The target is an acyl-CoA thioesterase, an enzyme that hydrolyses acyl-CoA thioesters. Its site spans helices, strands and adjoining loops, and the starting design, a 63-residue minibinder, meets it with two helices and the loop between them.

Target sequence: MNWDYADPFVIDLRVLAEDIDGLGHANNAVYVSWLERCAWRHSQRLGLDLAEYRRLDRAMAVLRHEIDYLAAAYEGDELQLATWIVESDQRLRMNRRFQLVRPADGATLLRAQTTFVCIELSSGKPKRMPAEFIDGYGQALLAGA

Starting design: SDKEDLLALIAAALSIAAKFSKDEDDWEFVMAFISFLARQSSKDKEEVSKFKSKMEKYIKKNQ

Predicted starting complex, target first:
């Protein structure tokens, strides 16, 4: 698979009938849910799961999605969604990029970037990443970033 | 600013979800919902206002 960057975290997806809108292709809300799922499962693999978020009283909150829809996905398509952590100031902000591909024809269907800000869960205010976030997410930070 | 208001709203929603999510699946669902709102809200002030109102009601109900 021609991924934009090395060492992606990848999830497999299948486009279901309930993912399809009245125009016969996957709706925009479904794509956003896939981006979040991929990001969260990557976070879990890095050891930063819900229990750890609660223990640390910290979360990486999504501030913004930037999504380029390049081709439609249709019911029954088998897709792969990759994510990379491409930027982190190791204090407050972190960016992910995403690429959605259909392996059957090698098409890239979507590219995206998401901006996260670290927050304190108890107050809902921005707060510096704890060492565990710096280390955990930092181990996946793309080289040369 | 509009970005500071959006972040405060998102953070409040996550704070509530952290208290009430039963497991990783519930949390993943809330994160997906918040991600969708983050995308919508940058360009639609009415949607931001609706989300804020819903969250304020939810916070009061669960106090």
């Amino acid at each position: 698979m021609n991924w934009d960057y090395a060492d992606p975290f990848v999830i497999d997806l299948r486009v279901l009938a309930e993912d399809i809108d009245g125009l016969g292709h996957a709706n925009n809300a479904v794509y956003v849910s896939w981006l979040e799922r991929c990001a969260w499962r990557h976070s879990q693999r890095l050891g930063l799961d819900l229990a750890e978020y609660r223990r640390l009283d910290r979360a990486m909150a999504v501030l913004r999605h930037e999504i380029d829809y390049l081709a439609a996905a249709y019911e029954g398509d088998e897709l792969q969604l990759a994510t990379w952590i491409v930027e982190s100031d190791q204090r407050l902000r972190m960016n992910r990029r995403f690429q959605l591909v259909r392996p059957a024809d090698g098409a890239t269907l979507l590219r995206a970037q998401t901006t996260f800000v670290c927050i304190e869960l108890s107050s809902g205010k921005p707060k510096r990443m704890p060492a565990e976030f710096i280390d955990g997410y930092g181990q996946a930070l793309l080289a040369g970033a | 600013s509009d970005k500071e208001d959006l972040l405060a709203l998102i953070a409040a929603a996550l704070s509530i979800a952290a208290k009430f999510s039963k497991d990783e699946d519930d949390w993943e669902f809330v994160m997906a919902f918040i991600s969708f709102l983050a995308r919508q809200s940058s360009k639609d002030k009415e949607e931001v206002s609706k989300f804020k109102s819903k969250m304020e009601k939810y916070i009061k109900k669960n106090q």

All structures and outcomes here are model predictions, with no experimental testing. Each trial changes binder residues and is compared with the baseline, the best design up to that point.

Trial 1 puts tyrosine in place of Arg39, and predicted binding is better than for the starting design. The second-helix arginine packs on target His65 and hydrogen-bonds to Tyr69. Tyrosine gives up that bond but lies against target Val32, His65 and Ile67, a largely nonpolar patch that probably suits a ring. The change is kept.

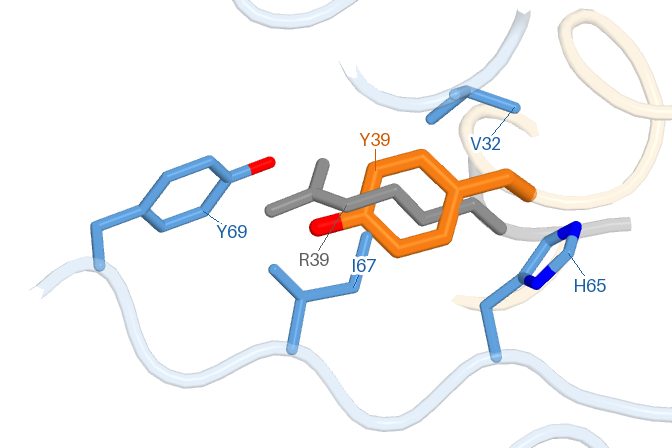
Tyrosine (orange) in place of Arg39 (gray), with target Val32, His65, Ile67 and Tyr69 (blue). Only one of the repeated predictions is pictured each time, with dashes for its possible hydrogen bonds; a bond that most other predictions lack is treated as absent in the text.

With glutamate in place of Lys3 in trial 2, the target is predicted to be bound better than by the baseline. The first-helix lysine sits near the like charge of target Arg64. Glutamate forms salt bridges with target Arg64 and Arg93 and packs on Leu63, apparently turning repulsion into attraction. It joins the baseline.

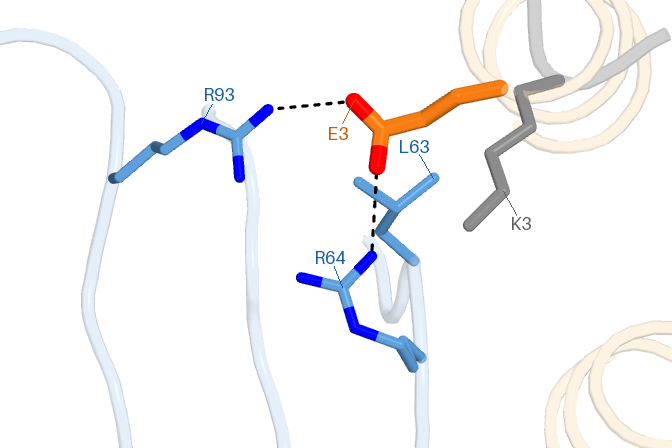
Glutamate in place of Lys3, with target Leu63, Arg64 and Arg93.

If trial 3 placed methionine at Ala11, threonine at Ala12, asparagine at Asp23 and leucine at Phe36, predicted binding would be severely compromised. The variant cannot be placed reliably on the target. Binder Ala11 lies against target Ile119 and Gly124, where methionine may not fit, but no change can be singled out.

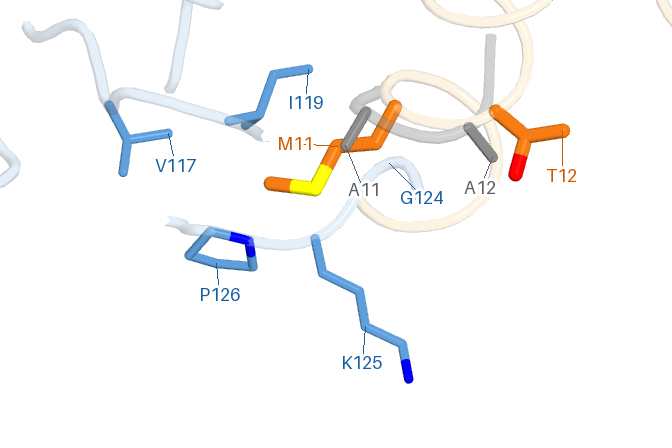
Methionine and threonine in place of Ala11 and Ala12, near target Ile119 and Gly124.

Trial 4, glutamate in place of Ala32, is predicted to be worse than the baseline. Glutamate keeps alanine's packing on target Ser33 and Glu36 and adds a salt bridge to Arg37. These contacts do not explain the loss, though an acid beside target Glu36 may carry a cost.

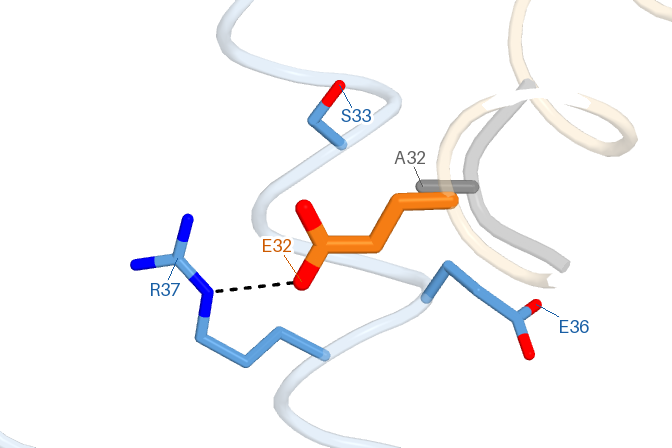
Glutamate in place of Ala32, with target Ser33, Glu36 and Arg37.

With histidine in place of Glu24 in trial 5, the target is expected to be bound far less well. The glutamate, on the second helix, hydrogen-bonds to target Trp40, Gln44 and the Leu50 backbone. Histidine yields no dependable complex, perhaps because its rigid ring cannot fit this polar network.

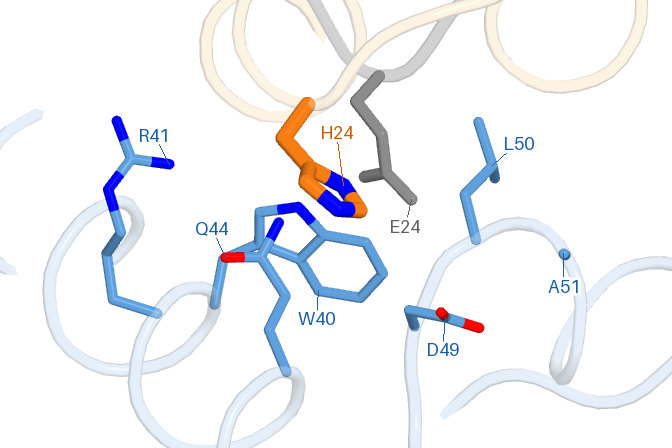
Histidine in place of Glu24, with target Trp40, Gln44, Asp49 and Leu50.

Should trial 6 put asparagine in place of Ala8, alanine in place of Leu14, proline in place of Glu28 and glutamate in place of Ala38, modelled binding would suffer greatly. No reliable complex emerges. Proline could disrupt the second helix and removes the salt bridge to target Arg41, while alanine offers less to target Ala61 and Ile119; their effects cannot be separated.

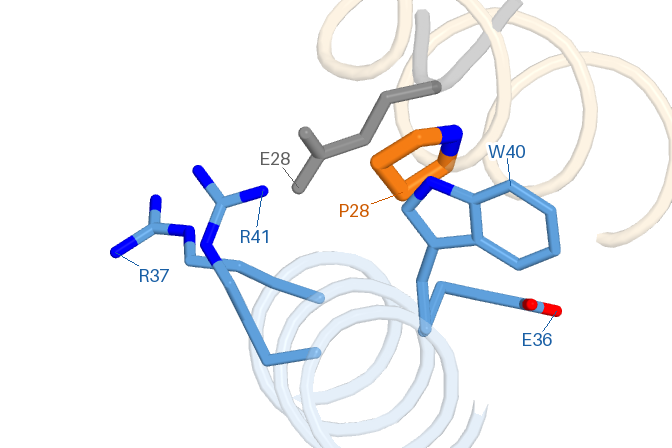
Proline in place of Glu28, with target Glu36, Arg37, Trp40 and Arg41.

In trial 7, asparagine in place of Ala18 gives worse predicted binding than the baseline. Both residues pack on target Leu121 and bond to Arg54 through their own backbone. Asparagine adds a side-chain hydrogen bond to that arginine, which may not repay the burial of a polar group beside leucine.

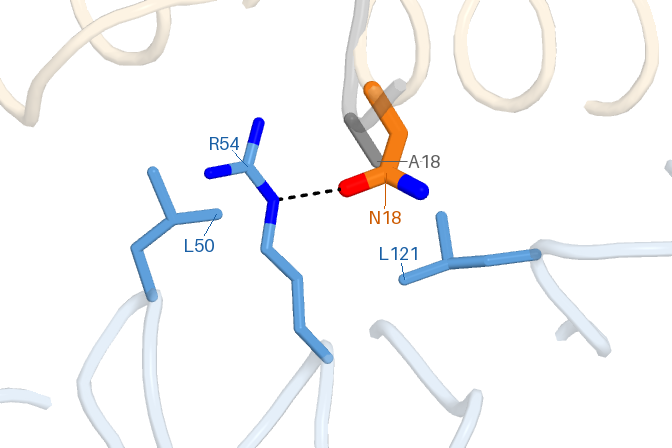
Asparagine in place of Ala18, with target Leu50, Arg54 and Leu121.

Trial 8 has tryptophan in place of Leu7, isoleucine in place of Trp27, glutamine in place of Phe36 and phenylalanine in place of Ala38, after which the target is predicted to be bound far more weakly. Its placement is uncertain. The changes enlarge the residue facing target Leu63 and Val117 and remove rings from the Trp40 and Val32 patches, any of which could contribute.

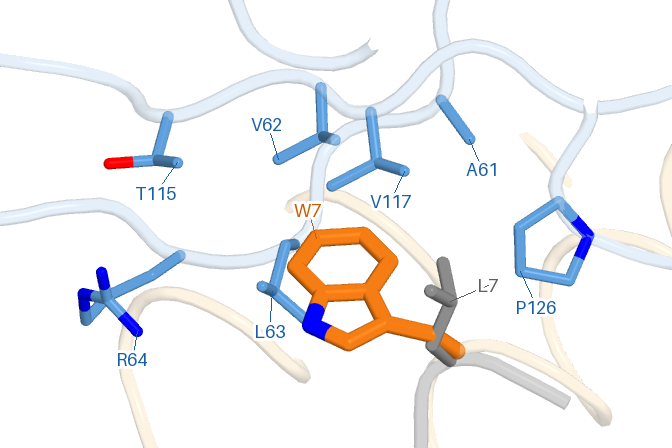
Tryptophan in place of Leu7, laid onto the earlier design's pose, near target Leu63, Val117 and Pro126.

If trial 9 combined glycine in place of Ala11, threonine in place of Leu14, glutamate in place of Ala32 and tyrosine in place of Phe36, predicted binding would improve. Glycine only grazes target Ile119 and Gly124, threonine retains Ala61 and Ile119, and tyrosine retains Ala29 and Val32. Glutamate bridges to target Arg37 and now hydrogen-bonds to Ser33, while binder Ile10 gains packing on target Val62 and Leu63. Since glutamate alone was unfavorable, its effect may depend on context, or the other changes may outweigh it. All four are carried forward.

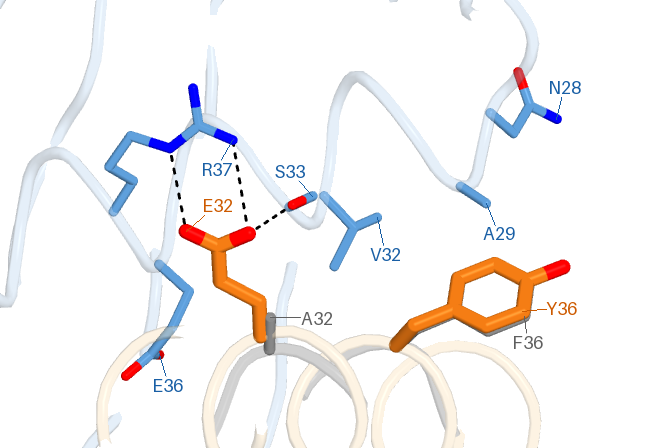
Glutamate and tyrosine in place of Ala32 and Phe36, with target Ala29, Val32, Ser33 and Arg37.

Trial 10, asparagine in place of Glu24, is predicted to be about equivalent to the baseline. The side-chain bonds to target Trp40 and Gln44 give way to a bond from the binder backbone to Trp40 and packing on Gln44. The bond to the target's Leu50 backbone remains, and relief from the like charge of Asp49 may offset the losses. Glutamate stays.

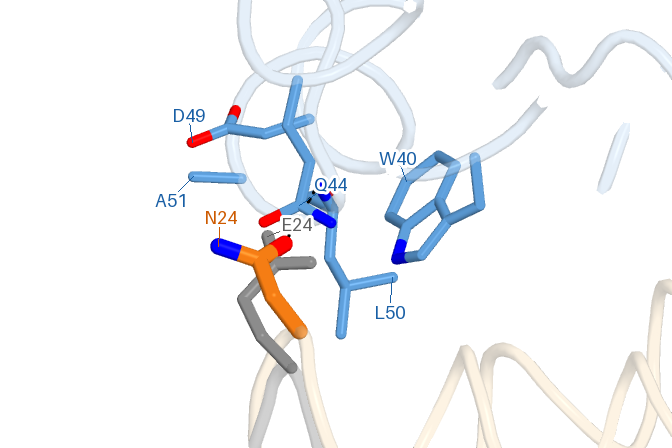
Asparagine in place of Glu24, with target Trp40, Gln44, Asp49 and Leu50.

With valine in place of Ser15 in trial 11, the target is expected to be bound less well than by the baseline. Serine hydrogen-bonds to the backbone of target Leu121, whereas valine can only pack against that residue. Binder Ile10 also loses its packing, suggesting that the hydroxyl helps seat the first helix.

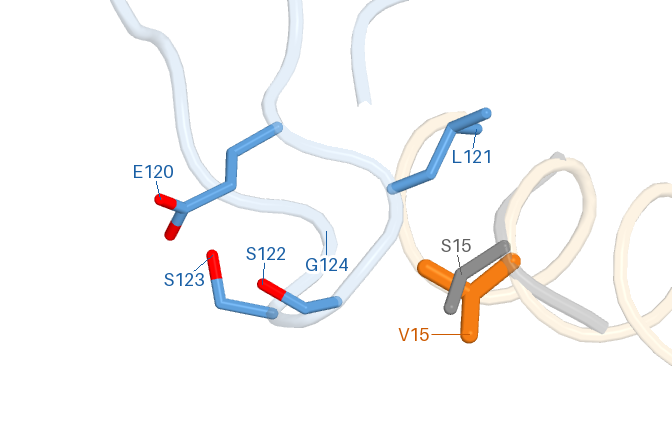
Valine in place of Ser15, with target Leu121, Ser122 and Gly124.

Were trial 12 to put phenylalanine in place of Ala18, histidine in place of Glu24, valine in place of Trp27 and arginine in place of Ser35, computed binding would fall sharply. No dependable arrangement is found. The histidine alone had this effect earlier and may suffice, so little can be inferred about the others.

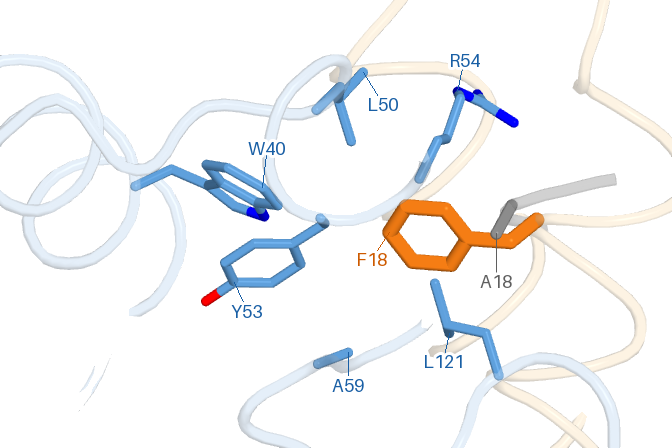
Phenylalanine in place of Ala18, near target Leu50, Arg54 and Leu121.

Trial 13 has glutamate in place of Leu7, alanine in place of Ser21, lysine in place of Glu32 and leucine in place of Ser35, and its predicted binding is far worse. Position 7 loses target Val117 and Pro126, and position 32 its bonds to Ser33 and Arg37. Leucine packs more widely but forfeits the hydrogen bond to target His65, while alanine keeps the backbone bond to Arg54. Several losses may add up.

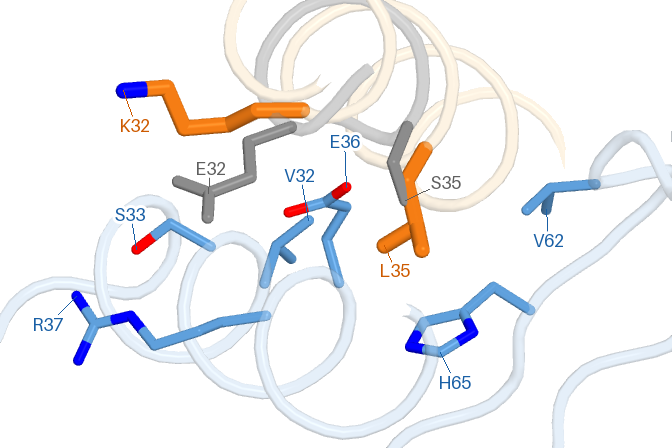
Leucine and lysine in place of Ser35 and Glu32, with target Ser33, Glu36, Arg37 and His65.

With phenylalanine in place of Ser15 in trial 14, the target is predicted to be bound far less well. The ring rests on target Ser122 and Ser123, and the bond to the Leu121 backbone disappears, as does the packing of binder Ile10. Bulk probably compounds the loss of the hydroxyl seen with valine.

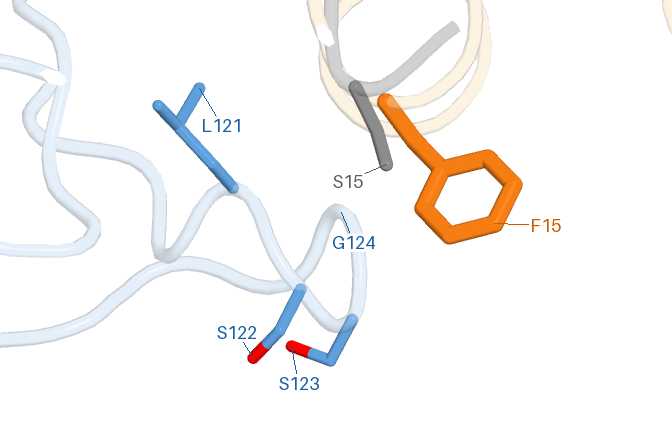
Phenylalanine in place of Ser15, with target Leu121, Ser122 and Ser123.

If lysine stood in place of Glu28, as in trial 15, predicted binding would be compromised. Packing on target Trp40 survives, but the salt bridges to Arg37 and Arg41 go, along with that of binder Glu32. This basic patch appears to favor an acid.

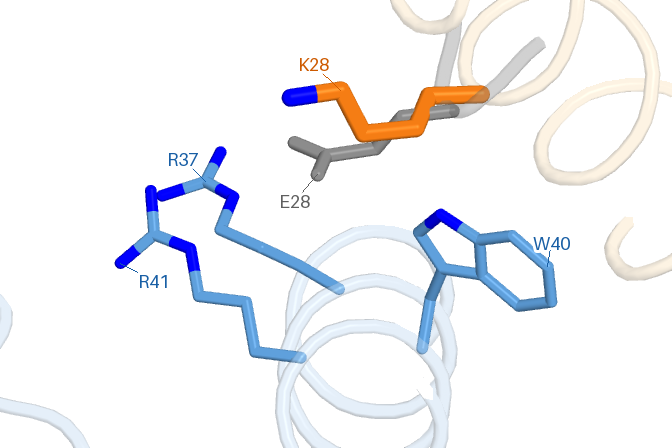
Lysine in place of Glu28, with target Arg37, Trp40 and Arg41.

Trial 16, phenylalanine in place of Ser21, is predicted to be far worse than the baseline. This loop residue keeps its backbone bond to target Arg54, but binder Lys22 now lies near that like charge, and binder Ile10 and Thr14 lose packing on the target's strands. The ring may displace the loop and first helix.

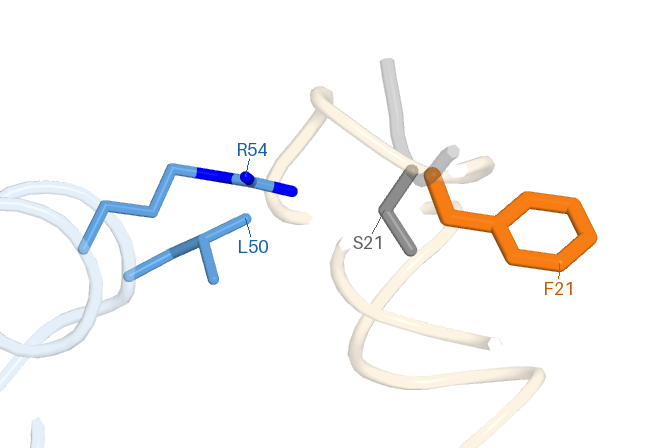
Phenylalanine in place of Ser21, with target Leu50 and Arg54.

With valine in place of Ile10 in trial 17, the target is expected to be bound better than by the baseline. Isoleucine packs on target Val62 and Leu63, whereas valine only brushes Ala61 and Val62. Reduced contact does not explain the gain, though a shorter side chain may ease crowding. The change is kept.

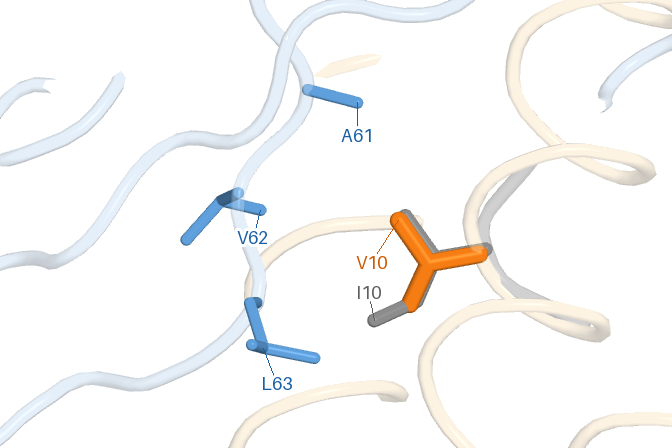
Valine in place of Ile10, with target Ala61, Val62 and Leu63.

If trial 18 put phenylalanine in place of Trp27, modelled binding would weaken. Both rings pack on target Trp40, Leu50 and Tyr53, but the smaller one probably fills this hydrophobic pocket less completely. Tryptophan stays.

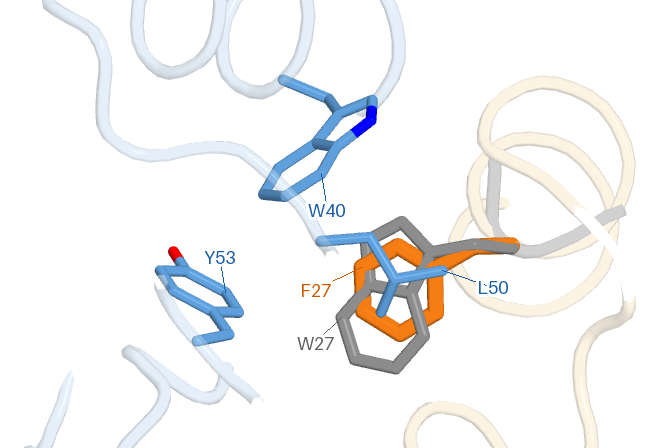
Phenylalanine in place of Trp27, with target Trp40, Leu50 and Tyr53.

The best design is that of trial 17, which carries Glu3, Val10, Gly11, Thr14, Glu32, Tyr36 and Tyr39. Its interface is modelled with confidence, and its predicted binding is far better than at the start.

Final design: SDEEDLLALVGAATSIAAKFSKDEDDWEFVMEFISYLAYQSSKDKEEVSKFKSKMEKYIKKNQ

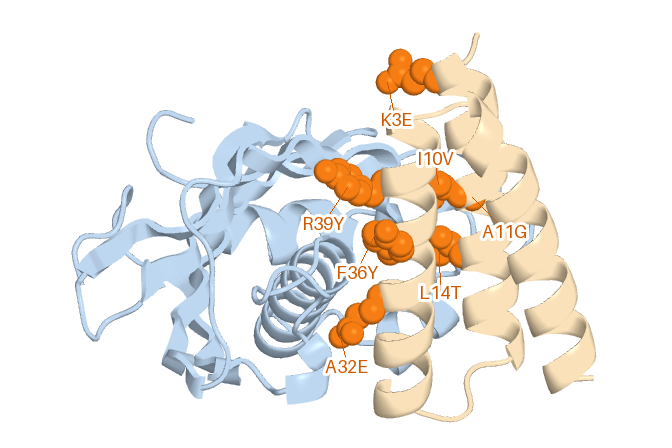
The final complex, with the target pale blue, the binder pale orange and side chains that differ from the start as orange spheres.

On the binder's second helix, the predictions favor tryptophan at 27 against target Trp40, Leu50 and Tyr53, and tyrosine at 39 against Val32, His65 and Ile67. They favor an acid at 28 facing target Arg37 and Arg41, and glutamate or asparagine at 24 bonding to the Leu50 backbone. On the first helix, they favor an acid at 3 near target Arg93, valine over isoleucine at 10, and serine at 15 for the Leu121 backbone. Small residues at 18 and 21 suit the approach to target Arg54. Binder Leu7 and Ser35 also contribute contacts but were never varied alone, and Gly11, Thr14, Glu32 and Tyr36 are supported only as a group.

The predictions disfavor lysine at 3 or 28, histidine at 24, asparagine at 18, a smaller ring at 27, nonpolar replacements at 15 and a bulky ring at 21. An added salt bridge or hydrogen bond does not by itself ensure better predicted binding.